Interviewer: The target is a bacterial DUF503 domain-containing protein: MRIAAITFRLHAPWVHSLKEKRMIVKSIIGKLQSRFHVSAAEIDEQDTHQIIVVGVAAIVPHNAQADSLMDKISRFVEENCEAEIIDEEREVR

The starting nanobody, numbered sequentially rather than by an antibody scheme, is: DVQLVESGGGLVQPGGSLRLSCAASESIFGKYALAWYRQGPGEQRELVAVIYRRGNTYYADSVKGRFTISRDNAKNMVYLLMSNLRPEDTAVYYCNRNERAPWGQGTQVTVSS

Structure prediction before any mutation:
Amino acid sequence: MRIAAITFRLHAPWVHSLKEKRMIVKSIIGKLQSRFHVSAAEIDEQDTHQIIVVGVAAIVPHNAQADSLMDKISRFVEENCEAEIIDEEREVR
Amino acid sequence: DVQLVESGGGLVQPGGSLRLSCAASESIFGKYALAWYRQGPGEQRELVAVIYRRGNTYYADSVKGRFTISRDNAKNMVYLLMSNLRPEDTAVYYCNRNERAPWGQGTQVTVSS
């Protein structure tokens, strides 16, 4: 049993309030949870309006499935989030 | 293994133009957002422009309308075209991925009459 984990760093330069940020964060977390069997949450930079850091984690049987799932999640975030991916860190535990 | 190499800086008159170049390795190009930063004397480094993985762009307010970030996928190059340059644009310009160390040497741009 392995744990696939991704940390996304997203940039939303039009965001000027915490309310605007929370809407984006809730949207992408909800979409991730609806589309995949994952845990997702904002994990850092909560006080920075234009930077969003979201962690995503899932249990997978093997490393090959971890890589495949993380690729699908990365494409999904890019296609379904208004904020732009500026960095992504992957880990398999 | 990560290499982002800046070039194209120089001395230019106010109102002039200059194009900076950033050569990126294949391991970086197309996988990450790439950005230009600048640092004036005694100042903190500031974000100037970003080109995101899917090709969208962002500009700091101070350069919007004067600077254009672009990329050439065939050459693994990112460019910053700077137009209508002002003395306050004088700085060392850096190309980087999300403020990750190590920073390159940068390229000096000096705008002086």

How does it sit?

Designer: All structures here are modelled, so every binding effect is a prediction, not a measurement. In the binder's CDR2 loop, Tyr52 hydrogen-bonds to target His11 and lies against Glu84 and Ile86. Binder Arg53, Arg54 and Asn56 meet an acidic patch formed by target Glu78, Glu84 and Glu88. From CDR3, Arg97 and Arg100 form salt bridges with target Asp87, and Arg100 also reaches Glu89.

Interviewer: Up, down or flat: binding after Y52W with R97Q?

Designer: Far down, in the prediction, with no reliable placement for the mutant. Tryptophan lacks the hydroxyl that tyrosine offers target His11, and glutamine lacks the charge that pairs with Asp87. Either mutation could be responsible.

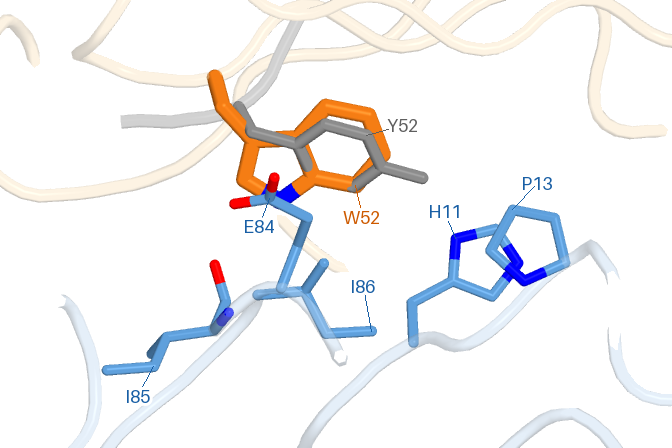
Y52W overlaid on the earlier pose near target His11, Glu84 and Ile86, with the old side chain gray, the new one orange and target residues blue. These views use one predicted model apiece and draw its polar contacts as dashes; the text goes by what most predictions agree on, which may be fewer bonds.

Interviewer: How does F29A alter recognition of the target?

Designer: Predicted recognition improves, making this mutant the incumbent, the design that later mutations build on. Neither side chain at this CDR1 position touches the target consistently, and binder Arg54 loses its hydrogen bond to target Glu78's backbone. The contacts don't explain the gain.

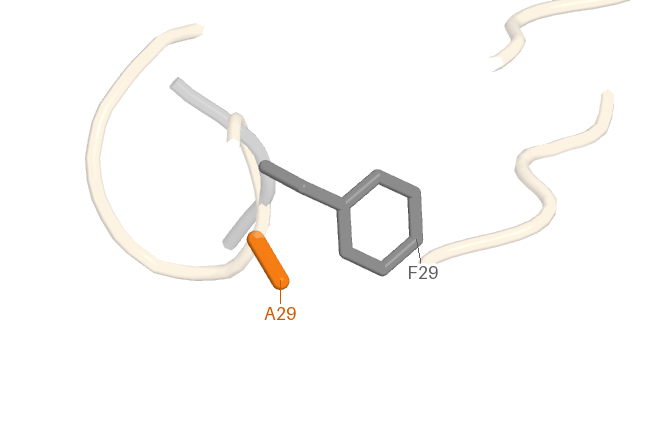
F29A, with no target residue near enough to draw.

Interviewer: Should I worry that Y52R with Y58R might wreck binding?

Designer: Yes, binding is predicted to worsen greatly, and no dependable pose emerges. Binder Tyr52 and Tyr58 both rest on target His11, with Tyr58 also covering Pro13. Flexible, charged arginines probably replace those rings poorly.

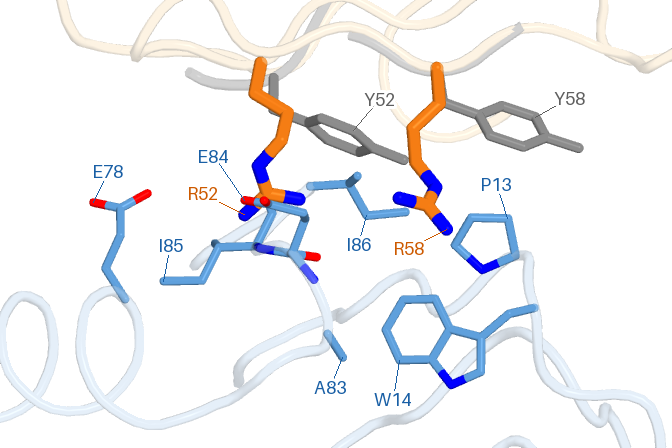
Y52R and Y58R overlaid on the earlier pose near target Pro13, Glu84 and Ile86.

Interviewer: Is binding up, down or flat after N56Q?

Designer: Down, as modelled. Asparagine hydrogen-bonds to target Glu84, whereas glutamine only grazes it, perhaps because the extra carbon misplaces the amide. Binder Asn98 also loses hold of target Asp87.

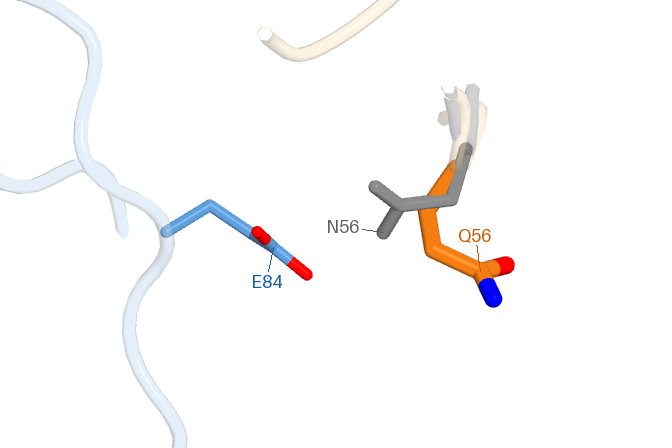
N56Q beside target Glu84.

Interviewer: What do R53K and R97Q do to recognition?

Designer: Predicted recognition worsens sharply. Binder Arg53 bridges target Glu78 and Glu88 and hydrogen-bonds to Ser74, while the incumbent's Arg97 pairs with target Asp87 and Glu89. Neither replacement keeps a lasting contact, even though lysine remains positive. New packing by binder Tyr32 along target Ile85 to Asp87 doesn't compensate.

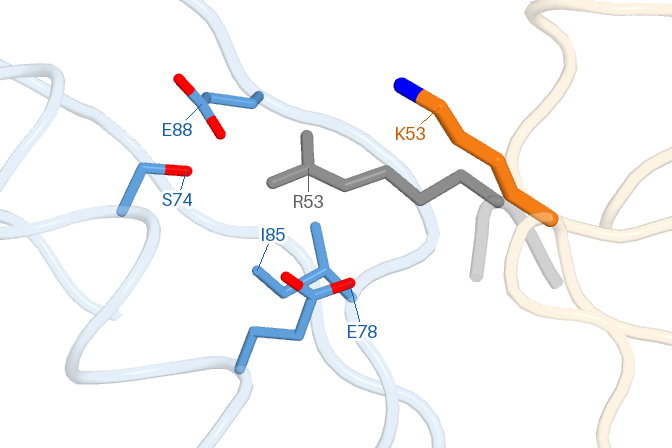
R53K with target Ser74, Glu78, Ile85 and Glu88.

Interviewer: I'm worried N56S with R100Q might hurt binding. Should I be?

Designer: Yes, weaker binding is expected. Serine keeps the hydrogen bond to target Glu84, but glutamine gives up the salt bridges to Asp87 and Glu89, merely brushing Arg9 and Asp87. Binder Arg97 and Asn98 lose contacts too. The missing charge is the likelier cause, though it isn't isolated.

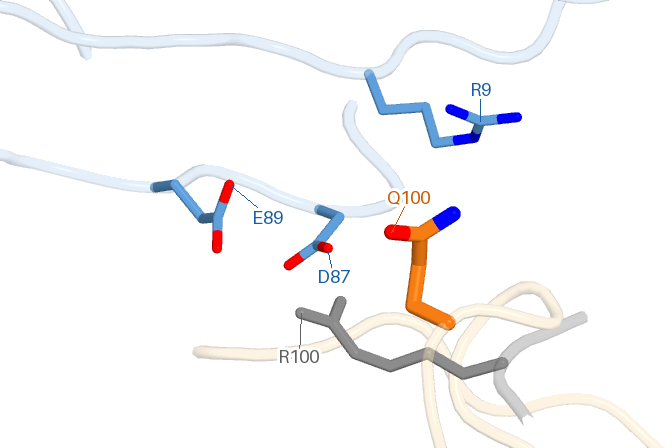
R100Q with target Arg9, Asp87 and Glu89.

Interviewer: Up, down or flat after V50I with Y58H?

Designer: Up, by prediction, and this becomes the incumbent. Binder Ile50 lightly touches target His11 and Ile86, where valine has no stable contact. The smaller ring of binder His58 stays on target Pro13 but leaves His11. The pair may fit better around His11, but neither earns the credit alone.

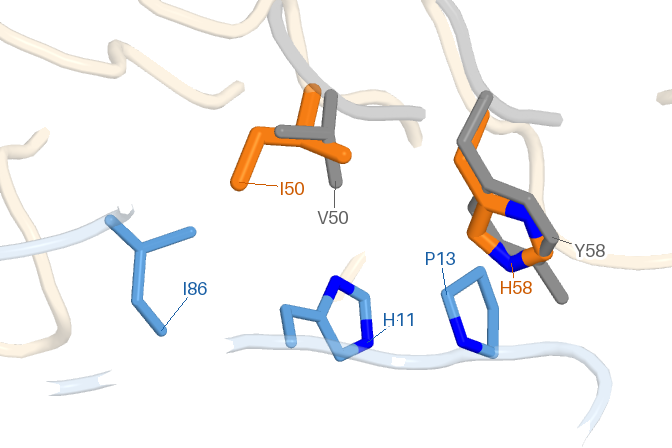
V50I and Y58H with target His11, Pro13 and Ile86.

Interviewer: How does R54Y change recognition?

Designer: It worsens in the model. Tyrosine still leans on target Glu78 but loses arginine's packing and salt bridge with Glu84. Despite contacts gained elsewhere, this acidic spot seems to prefer a positive side chain.

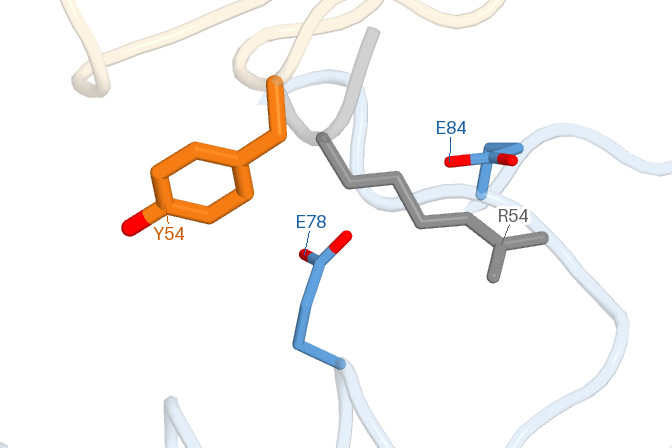
R54Y with target Glu78 and Glu84.

Interviewer: Is R53L a reason to worry about binding?

Designer: Yes, a large drop is predicted. Leucine settles against target Ile85 and Ile86 but cannot reproduce arginine's polar links to Ser74, Glu78 and Glu88. Hydrophobic contact appears a poor trade for that network.

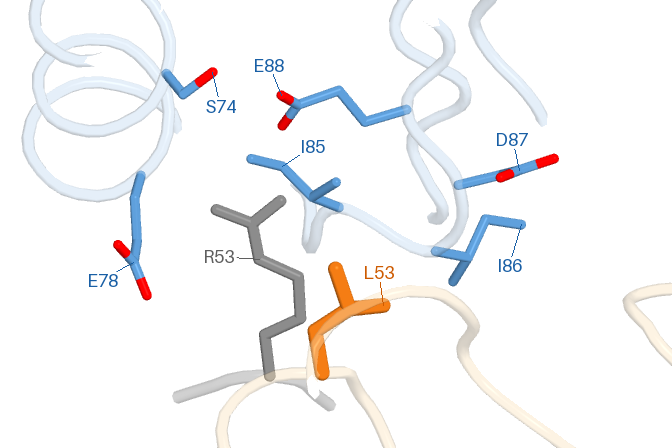
R53L with target Ser74, Glu78, Ile85, Ile86 and Glu88.

Interviewer: Binding after R100K: up, down or flat?

Designer: About flat, as computed, so the incumbent keeps arginine. Here binder Arg100 pairs with target Glu89, and lysine reaches Asp87 as well. Either positive side chain seems to serve.

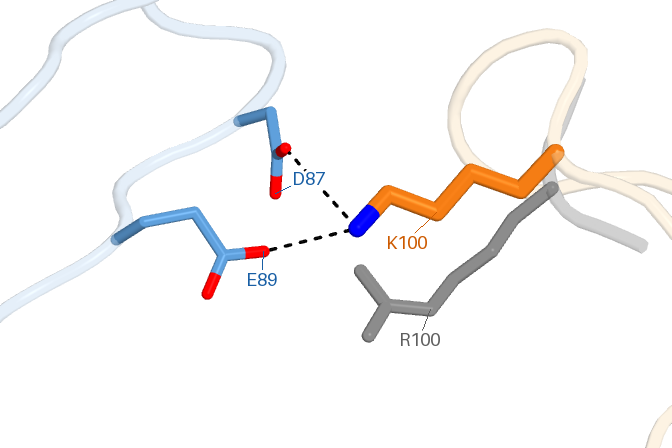
R100K with target Asp87 and Glu89.

Interviewer: How does Y52L with N56Q affect recognition?

Designer: Predicted recognition is far worse, leaving the pose uncertain. Leucine removes the ring and hydroxyl facing target His11, and glutamine lengthens the side chain facing Glu84. N56Q alone does less harm in an earlier design, suggesting that losing binder Tyr52 adds to the damage.

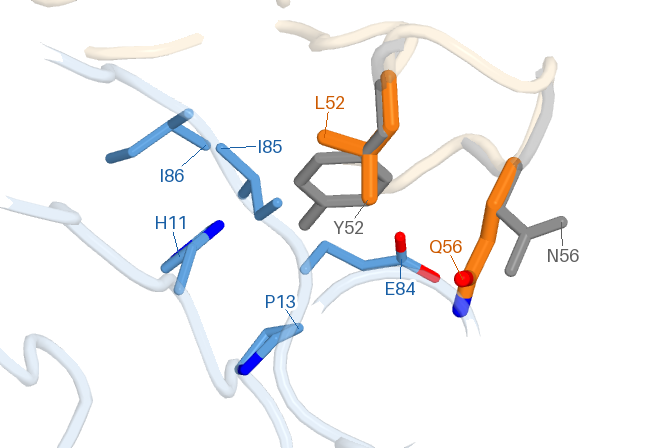
Y52L and N56Q overlaid on the earlier pose near target His11, Glu84 and Ile86.

Interviewer: Should I fear for binding with N98W and A101I?

Designer: No, they are predicted to enhance it, and both join the incumbent. Binder Asn98 hydrogen-bonds to target Arg9 and Asp87, whereas tryptophan spreads across Arg9, His11, Ile51 and Ile86 on the target's strands. Burying that surface plausibly outweighs the lost bonds. Binder position 101 makes no persistent contact either way, though it could help indirectly.

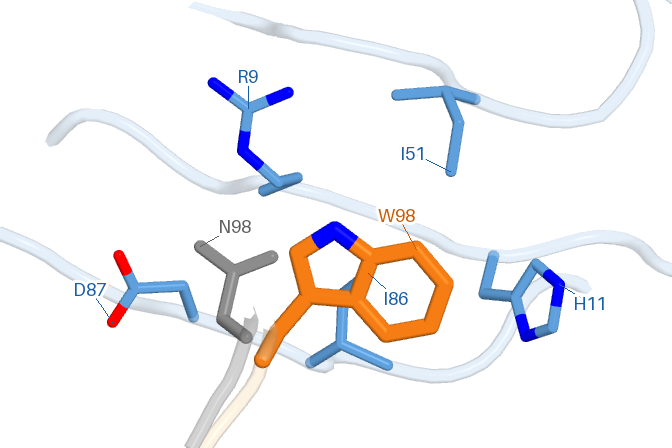
N98W with target Arg9, His11, Ile51, Ile86 and Asp87.

Interviewer: Up, down or flat with R53Y?

Designer: Down, in the prediction. Tyrosine rests on target Glu78 but forfeits the salt bridges there and at Glu88, plus the bond to Ser74. Binder Lys31 steps in at target Ser74 and Glu78, which may cushion the loss.

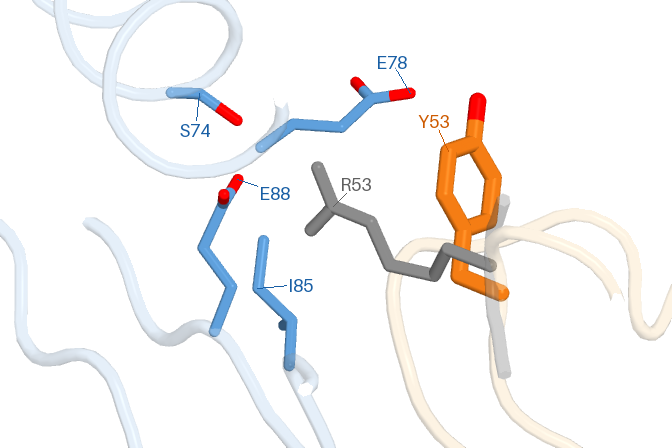
R53Y with target Ser74, Glu78, Ile85 and Glu88.

Interviewer: How do the reversions H58Y and W98N alter recognition?

Designer: Modelled recognition worsens. Tyrosine regains target His11, and asparagine regains its bonds to Arg9 and Asp87, but tryptophan's broad packing disappears. That fits a useful role for binder Trp98, without separating it from His58.

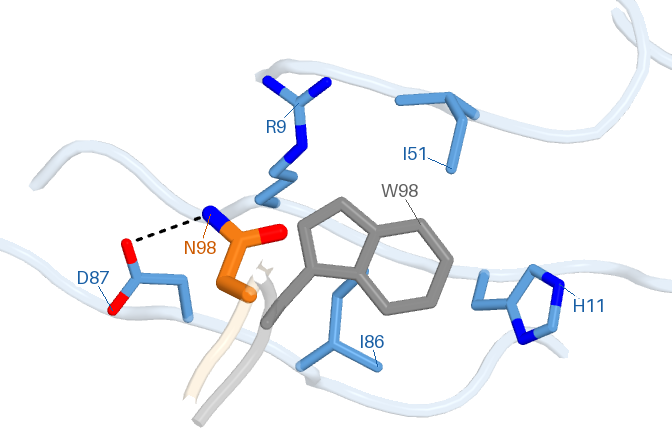
W98N with target Arg9, His11, Ile51, Ile86 and Asp87.

Interviewer: Should I worry about binding after N56D?

Designer: Yes, it is expected to weaken. Aspartate is about asparagine's size, but it replaces a hydrogen bond to target Glu84 with a nearby negative charge, which probably repels it.

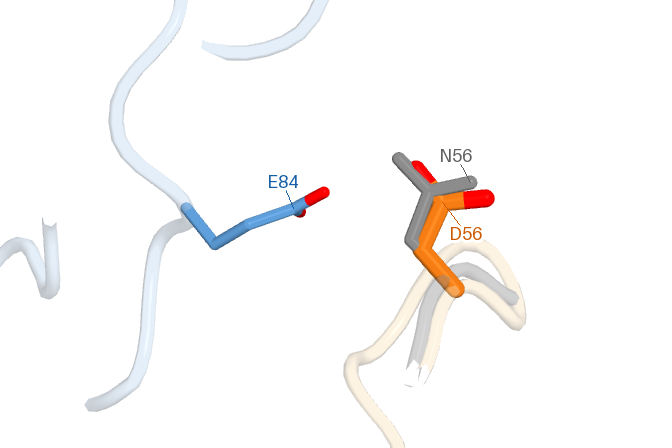
N56D beside target Glu84.

Interviewer: Up, down or flat after Y52D with H58I?

Designer: Far down, by prediction, with no trustworthy pose. The binder loses the rings that cover target His11, Ile86 and Pro13, and aspartate may also be repelled by target Glu84.

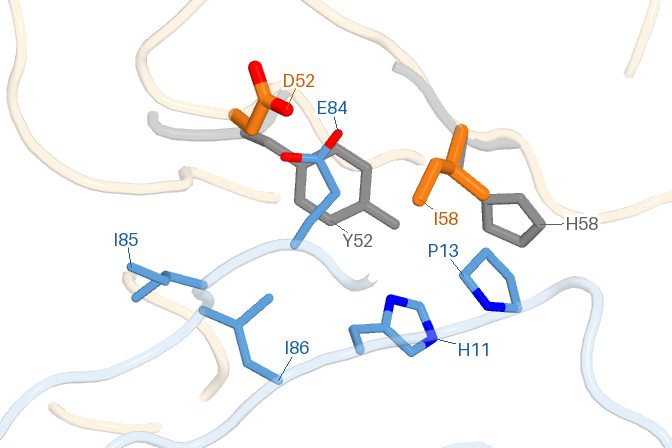
Y52D and H58I overlaid on the earlier pose near target His11, Pro13, Glu84 and Ile86.

Interviewer: Which design comes out best overall?

Designer: The one carrying F29A, V50I, Y58H, N98W and A101I, which has a confidently modelled interface and is predicted to be far better than the start: DVQLVESGGGLVQPGGSLRLSCAASESIAGKYALAWYRQGPGEQRELVAIIYRRGNTHYADSVKGRFTISRDNAKNMVYLLMSNLRPEDTAVYYCNRWERIPWGQGTQVTVSS

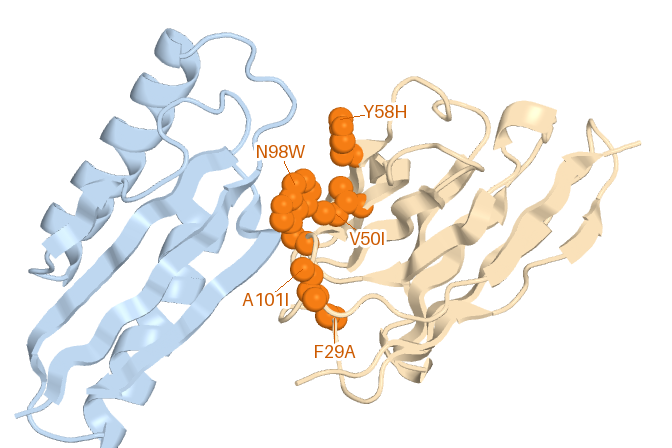
The final complex, with the target pale blue, the binder pale orange and side chains that differ from the start as orange spheres.

Interviewer: What does this target want from a binder?

Designer: The predictions favor positive charges facing its acidic residues, and aromatic rings over its His11, Pro13 and Ile86. For charge, that means arginine at binder positions 53 and 54, arginine or lysine at 100, and probably arginine at 97, which never changes alone. Position 56 suits a short, neutral hydrogen-bond donor such as asparagine. The favored rings are Tyr52, His58 and Trp98, though that evidence comes from paired mutations. Ala29 helps for reasons the contacts don't reveal.

The predictions argue against replacing binder Tyr52 or Arg53, trading salt bridges for uncharged side chains, and putting a longer or negative residue opposite target Glu84.